# Reworking a nanobody against a DUF2958 domain-containing protein

A tryptophan stands out in this binding site, a broad, flat aromatic on a strand with leucines close by. It belongs to a DUF2958 domain-containing protein from Verrucomicrobiaceae, and the binder facing it is a nanobody. All the structures and outcomes below are computed by a structure prediction model; no assay has tested any of them.

Target sequence: MPLIPEHLRRELVLNYRITDVAPHAEVATPDHRPEVRLFTPNANAVWLLTELNPDTNVAFGLGDLGVGSPELGYIDLDELEALAAVEGFEIEVDLEFDTMRRLSEWAERARVAGRIEDW

Starting nanobody: QVQLQESGGGLVQAGGSLKLSCTASGLINNIIQMGWFRQIARKKREFVASITISDGGTNYLDSVKGRFIISRDDAKNTLYLQMNSLKPEDTAVYYCAALTYRLDGRLFSLKLYWGQGTQVTVSS

Backbone model:
């Protein structure tokens, strides 16, 4: 069972393709709104994802592993899906997540707070 | 790298108690969650209990709630499972597990480490 529902996955891939073509359009790298929030119900990890490379299954976004250091970066969804298959170390999608804020705004707020906080 | 060593298993009669210990060593500052799993012969490994390192939150398999208590001694880097009111169905090899993270450049990585297991046998 895929971790991310297809309609959300398509939004992430679209954002990736927009970012991928930005050099050809001579524009700055886009600052997307996160489309997907993943969390661990039994730990304090949260990811806010904006892009997904469909060829590698590697996503980009803001990650917070509950250790006081939220960071922008990449995460391999194949690794997350394998971990999510182990009962007790579950990873879930927040199906109610929706935001008007850009990833850079989320990252700055999280840097100041030391964690990803809800807005 | 995280190394996990379990102890405290053994033979006990139904209704008895055991306390399992799991000592973590190595890169332990990157552990975000720990837990206990058990495996009955020829079956897949079953979740028993977990504890979140950051806030101490716990979760339990329904069949062990009220009988098993997970806890952690941060100073000793040791995870415990107090097992009370043991039943023959609790007979299994018990494994300690630790969920770790690593940030390698800008790549987040999660890895699950396992101990060698300790046998618990509950006789009727």
């Amino acid at each position: 069972m895929p971790l991310i529902p297809e309609h959300l996955r398509r939004e992430l891939v679209l954002n990736y393709r927009i970012t991928d073509v930005a050099p050809h359009a001579e524009v700055a790298t886009p600052d997307h709104r996160p489309e997907v929030r993943l969390f661990t119900p039994n730990a304090n990890a949260v990811w806010l994802l904006t892009e997904l490379n469909p060829d590698t299954n590697v996503a980009f976004g803001l990650g917070d592993l509950g250790v006081g250091s939220p960071e922008l970066g990449y995460i391999d969804l194949d690794e997350l899906e394998a971990l999510a298959a182990v009962e007790g170390f579950e990873i879930e999608v927040d199906l109610e997540f929706d935001t008007m804020r850009r990833l850079s705004e989320w990252a700055e707020r999280a840097r100041v707070a030391g964690r990803i906080e809800d807005w | 790298q995280v190394q996990l060593q379990e102890s405290g298993g053994g033979l006990v009669q139904a209704g008895g108690s055991l306390k399992l210990s799991c000592t973590a060593s190595g890169l332990i500052n990157n552990i975000i969650q720990m837990g206990w799993f058990r495996q009955i012969a020829r079956k897949k490994r079953e979740f028993v209990a977990s504890i979140t390192i950051s806030d101490g939150g716990t979760n339990y398999l329904d069949s062990v709630k009220g009988r098993f208590i997970i806890s952690r001694d941060d100073a000793k880097n040791t995870l415990y499972l107090q097992m009370n009111s043991l039943k023959p169905e609790d007979t299994a090899v018990y494994y300690c597990a630790a969920l770790t993270y690593r940030l390698d450049g800008r790549l987040f990585s999660l890895k699950l480490y396992w101990g060698q297991g300790t046998q618990v046998t509950v006789s009727s």

That tryptophan is the target's W47. Around it lie greasy residues (L65, V67, L80, L83, F89), a strand running through E71, Y74 and I75, an acidic pair (D76 and E79), and a polar loop at P41 to N44. In the starting design, CDR3 covers most of the site: F108 rests on L65 and I75 and pairs with Y74 backbone to backbone, while L110 touches W47 and L83. CDR1 and CDR2 face the polar loop. Each variant below is compared with the incumbent, the best design so far.

Variant 1 carries two CDR3 mutations, L107Y and L110A. Together they are predicted to be neutral, so the incumbent stays. Y107 still rests on the target's Y74, as L107 did. A110 loses W47 but keeps L83, and its backbone now hydrogen-bonds to E79. The binder's Y101 also moves onto W47, which may make up for the smaller side chain.

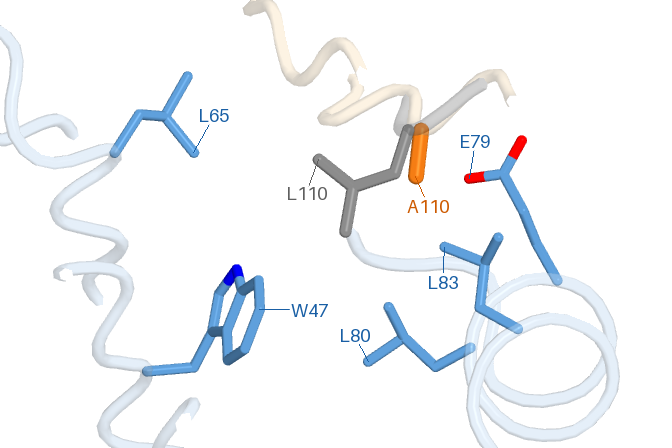
Close-up of L110A, with the old side chain in gray, the new one in orange and the target's W47, L65, E79, L80 and L83 in blue. Only one of the repeated predictions is pictured each time, with dashes for its possible hydrogen bonds; a bond that most other predictions lack is treated as absent in the text.

Variant 2 pairs T52K in CDR2 with L99V in CDR3. It scores below the incumbent and is dropped. T52's side chain hydrogen-bonds to the backbone of the target's N42; K52 only packs against N42 and A43. V99 keeps L99's contacts with L83 and F89. One possible reason is that the lysine brings a charge to a spot with no acid to pair with, though the two mutations are not separated.

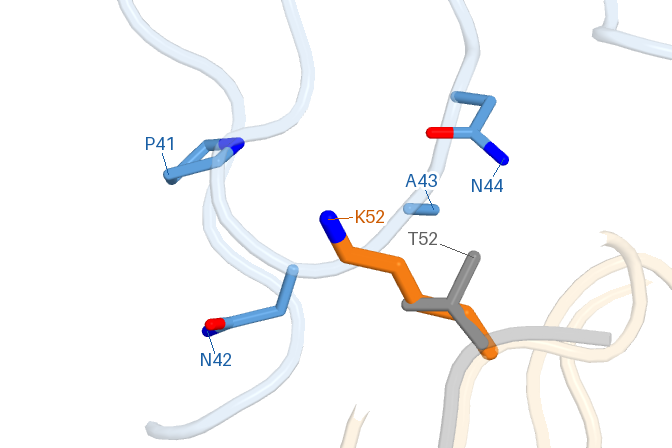
Close-up of T52K beside the target's P41, N42, A43 and N44.

Variant 3 joins L103W to L110A, both in CDR3. Predicted binding is about level with the incumbent, which is kept. L103 touches only the target's E71, while W103 spreads over G63, L65, E71 and G73. A110 gives up W47 and L83, and F108 shifts off G63 and E71 onto W47. The tryptophan's larger surface probably offsets what the alanine loses.

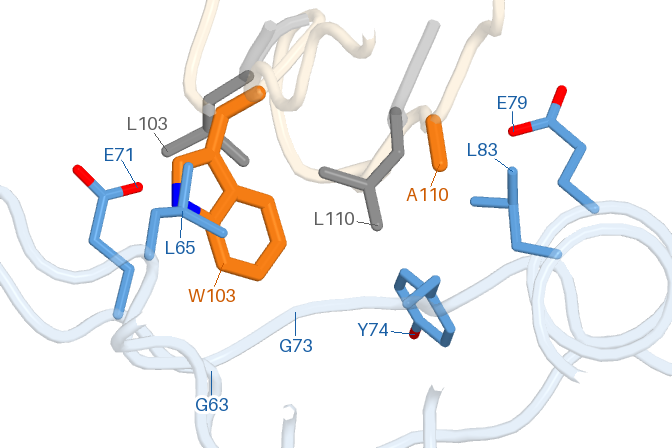
Close-up of L103W and L110A beside the target's G63, L65, E71, G73, Y74, E79 and L83.

Variant 4 changes two more CDR3 residues, F108A and L110Y. The pair is predicted to be strongly deleterious, and the incumbent stands. A108 keeps the backbone pairing with the target's Y74 but loses every side-chain contact F108 had, including L65 and I75. Y110 gains a hydrogen bond to W47 and touches L65 and L80, yet this does not rescue the design. Alanine is likely too short to cover the greasy patch.

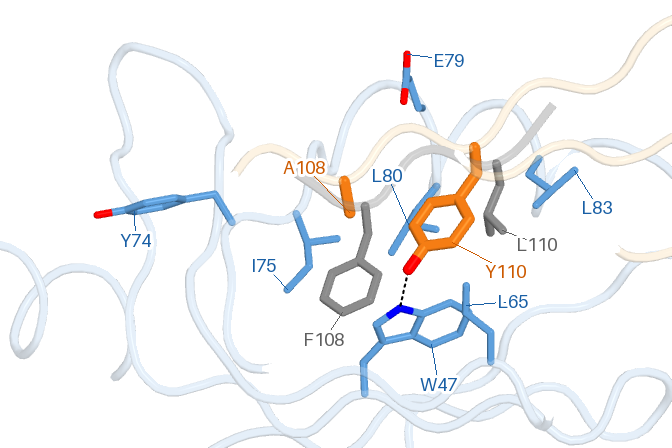
Close-up of F108A and L110Y beside the target's W47, L65, Y74, I75, E79, L80 and L83.

Variant 5 combines R106S and L112D, at either end of the CDR3 contact region. Its predicted binding is weaker, so neither mutation is kept. S106 retains the backbone pairing with the target's Y74 but loses the arginine's side-chain hydrogen bond. D112 still touches L83 and F89 but no longer V86. A negative charge among such greasy neighbors is a plausible cost, though the serine may share the blame.

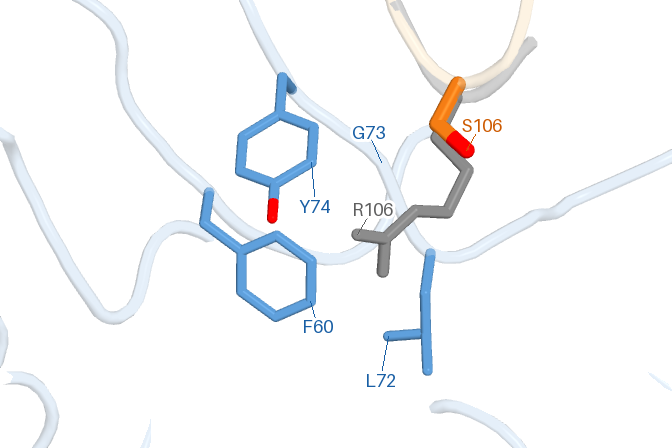
Close-up of R106S beside the target's F60, L72, G73 and Y74.

Variant 6 puts Q33M in CDR1 and S109K in CDR3. The prediction is neutral, and the incumbent is unchanged. Q33's side chain hydrogen-bonds to the backbone of the target's N42 and G88; M33 loses both bonds but still packs on A43 and F89. K109 forms a salt bridge with E79, where S109 made little contact. The new charge pair may balance the lost hydrogen bonds.

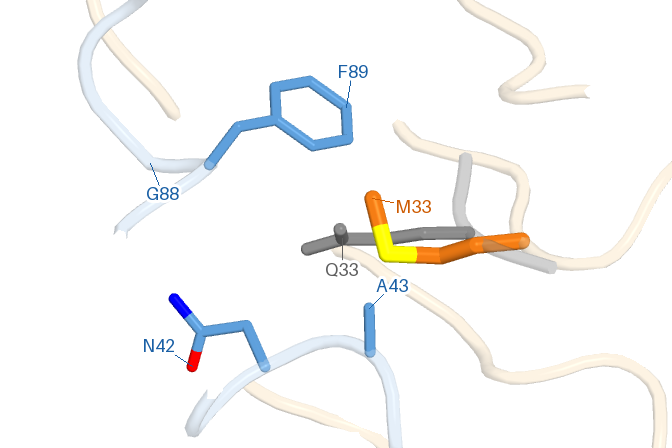
Close-up of Q33M beside the target's N42, A43, G88 and F89.

Variant 7 is a single mutation, L107V, in CDR3. It scores level with the incumbent, which remains in place. L107 packs on the target's Y74, whereas the shorter V107 hardly reaches it. Q33 also loses its hydrogen bond to the backbone of N42. The level result suggests that L107's side chain contributes little here.

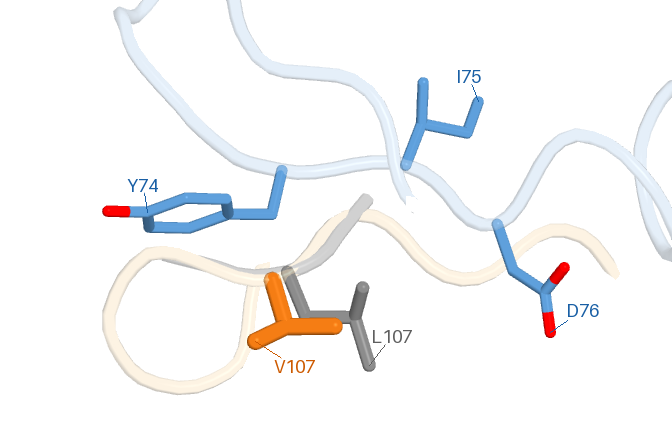
Close-up of L107V beside the target's Y74, I75 and D76.

Variant 8 tests T52P alone, in CDR2. Despite visible losses, it is predicted to be neutral and is not carried forward. P52 cannot replace the threonine's hydrogen bond to the backbone of the target's N42, and it drops A43 as well. Nearby, D55 loses its bond to N44, while L110 gains a backbone hydrogen bond to E79. The threonine's bond is apparently not essential.

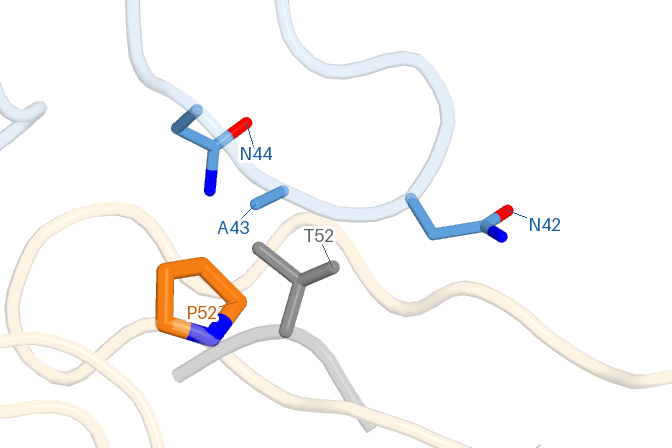
Close-up of T52P beside the target's N42, A43 and N44.

Variant 9 brings L103W together with F108Q in CDR3. This pair is predicted to be beneficial, and both mutations enter the new incumbent. W103 packs on the target's E71, L72 and G73, where L103 touched E71 alone. Q108 gives up some of F108's greasy contacts but keeps L65, I75 and the backbone pairing with Y74, and adds a hydrogen bond to W47. Broader aromatic cover from W103 may help, but the pair leaves the credit shared.

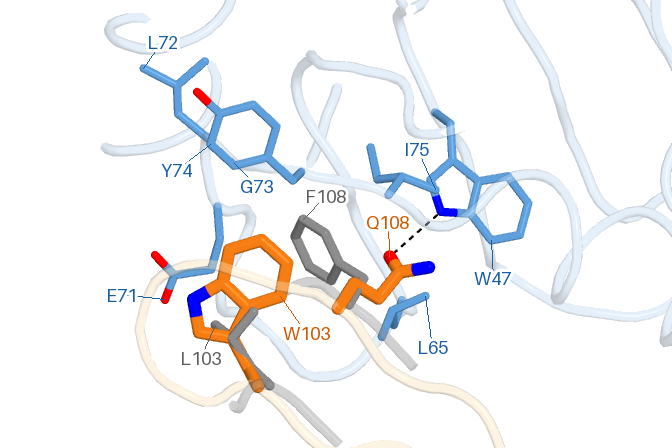
Close-up of F108Q and L103W beside the target's W47, L65, E71, L72, G73, Y74 and I75.

Variant 10 makes two CDR2 mutations, T52Y and S54G. Predicted binding is much weaker, and the incumbent holds. In this incumbent, T52 only grazes the polar loop, while S54's side chain hydrogen-bonds to the backbone of the target's G66. Y52 packs on A43 and N44, but G54, having no side chain, touches nothing. The lost bond may matter, as may the bulk of the tyrosine.

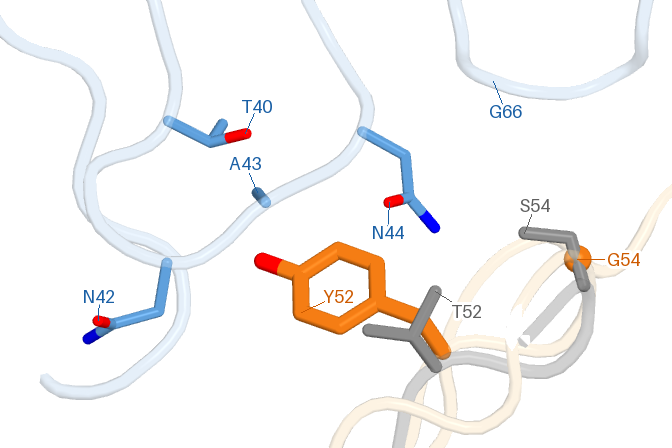
Close-up of T52Y and S54G beside the target's T40, N42, A43, N44 and G66.

Variant 11 holds L110I and K111S, neighbors in CDR3. It comes out neutral in the prediction, so the incumbent does not change. I110 keeps L65 and its backbone hydrogen bond to the target's E79, but loses W47, L80 and L83. Position 111 has no steady target contact before or after. The retained backbone bond and similar greasy character may explain the tolerance.

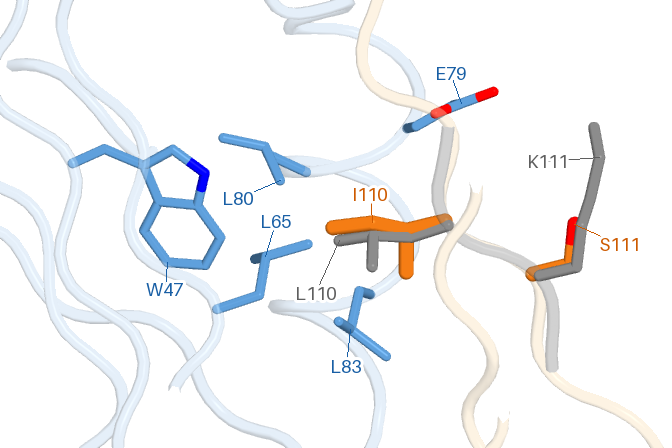
Close-up of L110I and K111S beside the target's W47, L65, E79, L80 and L83.

Variant 12 is S109R alone, in CDR3. It scores above the incumbent and replaces it, so the design now carries L103W, F108Q and S109R. S109 hydrogen-bonds to the target's E79; R109 forms salt bridges with both D76 and E79. A positive charge facing two acids is a natural match, and with no second mutation the gain belongs to this one.

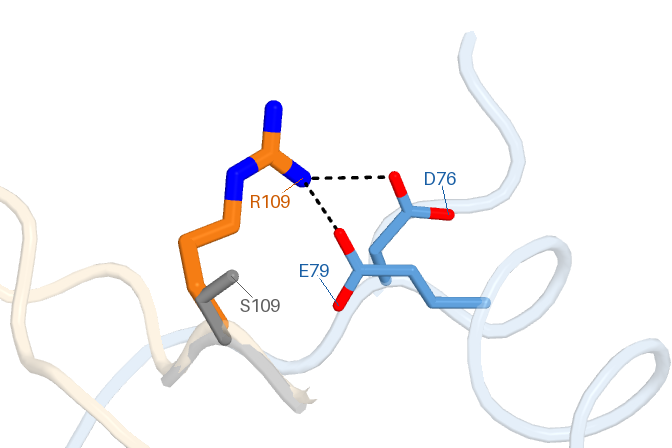
Close-up of S109R beside the target's D76 and E79.

Variant 13 sets Y101T beside L107Y in CDR3. The result is predicted to be strongly deleterious, and both are discarded. Y101 packs on the target's L65 and V67, while T101 reaches only L65. Y107 stays on Y74, just as L107 did. The loss of a large aromatic from a greasy patch is the likelier cause, though the pair does not prove it.

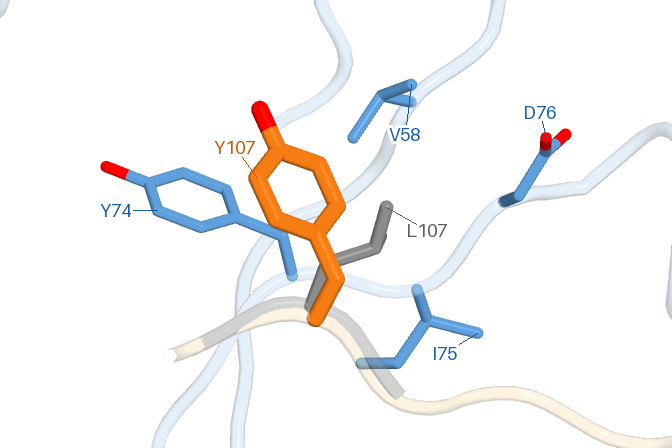
Close-up of L107Y beside the target's V58, Y74, I75 and D76.

Variant 14 changes one CDR1 residue, I32F. It is predicted to be neutral, leaving the incumbent as it was. I32 packs on the target's V67, and F32 covers L65 too. Both side chains are greasy, which suits the patch, but the extra contact brings no predicted gain.

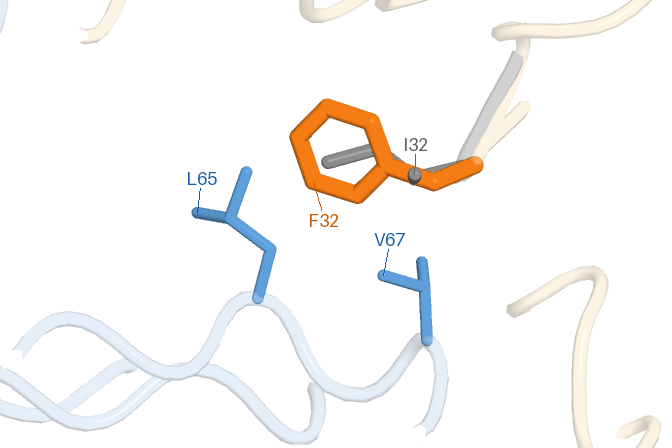
Close-up of I32F beside the target's L65 and V67.

Variant 15 links S54E in CDR2 with Y101T in CDR3. It falls far below the incumbent and goes no further. E54 swaps the serine's hydrogen bond to the backbone of the target's G66 for one to the backbone of V67, and also packs on V67. T101 again loses V67 and keeps L65. The smaller residue at 101 probably costs cover here too, though the glutamate could also contribute.

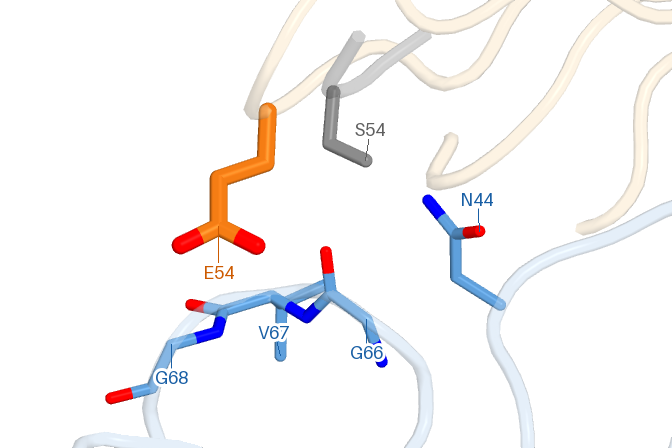
Close-up of S54E beside the target's N44, G66, V67 and G68.

Variant 16 replaces two CDR3 residues, W103R and Q108H. Predicted binding drops sharply, and the incumbent stays. R103 gains a salt bridge with the target's E71, the residue W103 packed on. H108 keeps its backbone pairing with Y74 but loses W47 and L65, and R109 lets go of D76. The loss of L65 may be part of the cost; the contacts do not fully explain so large a fall.

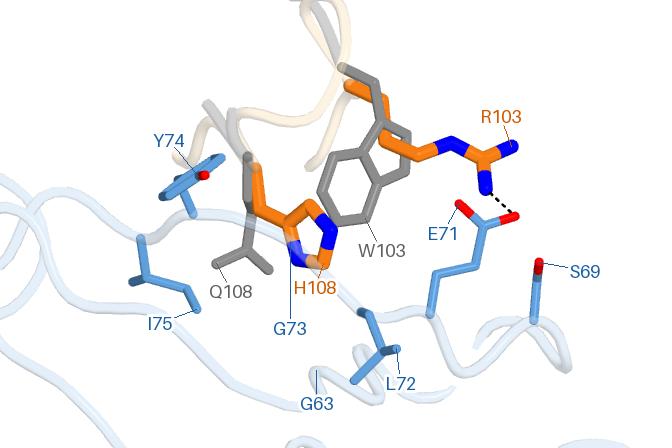
Close-up of Q108H and W103R beside the target's G63, S69, E71, L72, G73, Y74 and I75.

Variant 17 couples G57R in CDR2 with Q108L in CDR3. The pair is predicted to be beneficial, and both mutations are carried forward. G57 makes no steady contact, whereas R57's side chain hydrogen-bonds to N44 and to the backbone of the target's P41 and A43. L108 gives up the bond to W47 but packs on L65 and I75, keeping its backbone pairing with Y74. A long polar side chain suits the polar loop, though its share of the gain is not isolated.

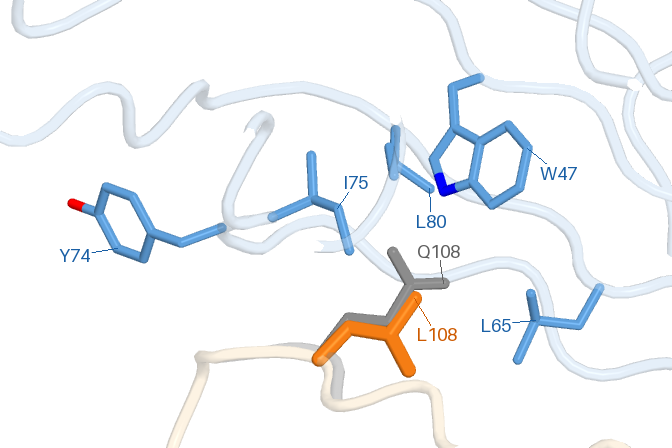
Close-up of Q108L beside the target's W47, L65, Y74, I75 and L80.

Variant 18 alters adjacent CDR3 residues, R109Y and L110E. It is predicted to be strongly deleterious, and the incumbent survives. Y109 loses both salt bridges, to the target's D76 and E79, and finds no steady contact. E110 makes a hydrogen bond to the backbone of L80 but sits close to E79. Removing a positive charge and adding a negative one beside these acids probably explains much of the fall.

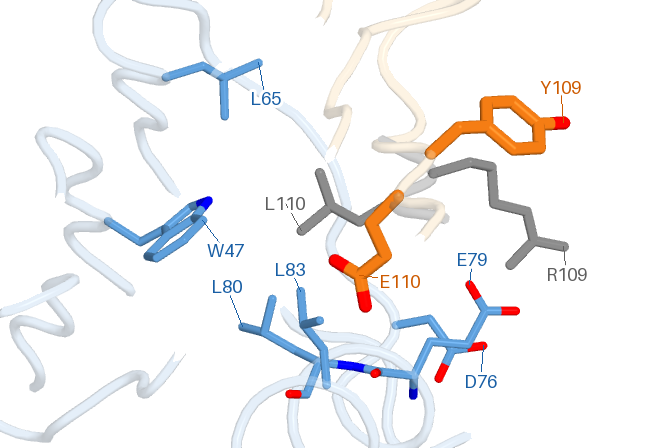
Close-up of L110E and R109Y beside the target's W47, L65, D76, E79, L80 and L83.

The best design is therefore the one from variant 17, carrying G57R, L103W, F108L and S109R. It is predicted to be far better than the starting nanobody, and its interface is modelled with confidence.

Final nanobody: QVQLQESGGGLVQAGGSLKLSCTASGLINNIIQMGWFRQIARKKREFVASITISDGRTNYLDSVKGRFIISRDDAKNTLYLQMNSLKPEDTAVYYCAALTYRWDGRLLRLKLYWGQGTQVTVSS

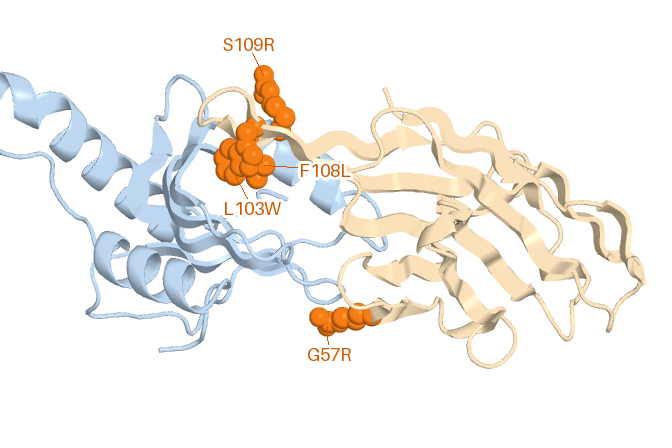
The whole final complex, with the target in pale blue, the binder in pale orange and the side chains that differ from the start as orange spheres.

What does this target want from a binder? The predictions most clearly favor a positive charge at 109, facing D76 and E79. Arginine there helps on its own, lysine was neutral alongside Q33M, and the variant that lost the charge while adding a glutamate at 110 fell far.

The greasy patch around L65, V67 and I75 favors side chains that cover it. At 101, a large aromatic looks valuable, since threonine appears in two variants that fell far, each time with a partner. At 108, leucine and glutamine both reach L65 and I75 and appear in improved pairs; alanine and histidine, which lose L65, appear in poor ones. At 103, tryptophan suits the strand by E71, and a salt bridge from arginine did not make up for its loss in the pair tried.

Beside the polar loop at P41 to N44, a long side chain with hydrogen-bonding groups at 57 looks promising, though it arrived together with Q108L. Position 52 tolerates proline, but lysine and tyrosine both came in weaker pairs. At 54, serine is the safer choice, since glycine and glutamate each belonged to a poor pair.

Some positions are forgiving: 107 accepts valine, 32 accepts phenylalanine, and 110 accepts alanine or isoleucine in the pairs tried. The predictions advise against negative charge at 110, near E79, and, less certainly, at 112, among L83, V86 and F89.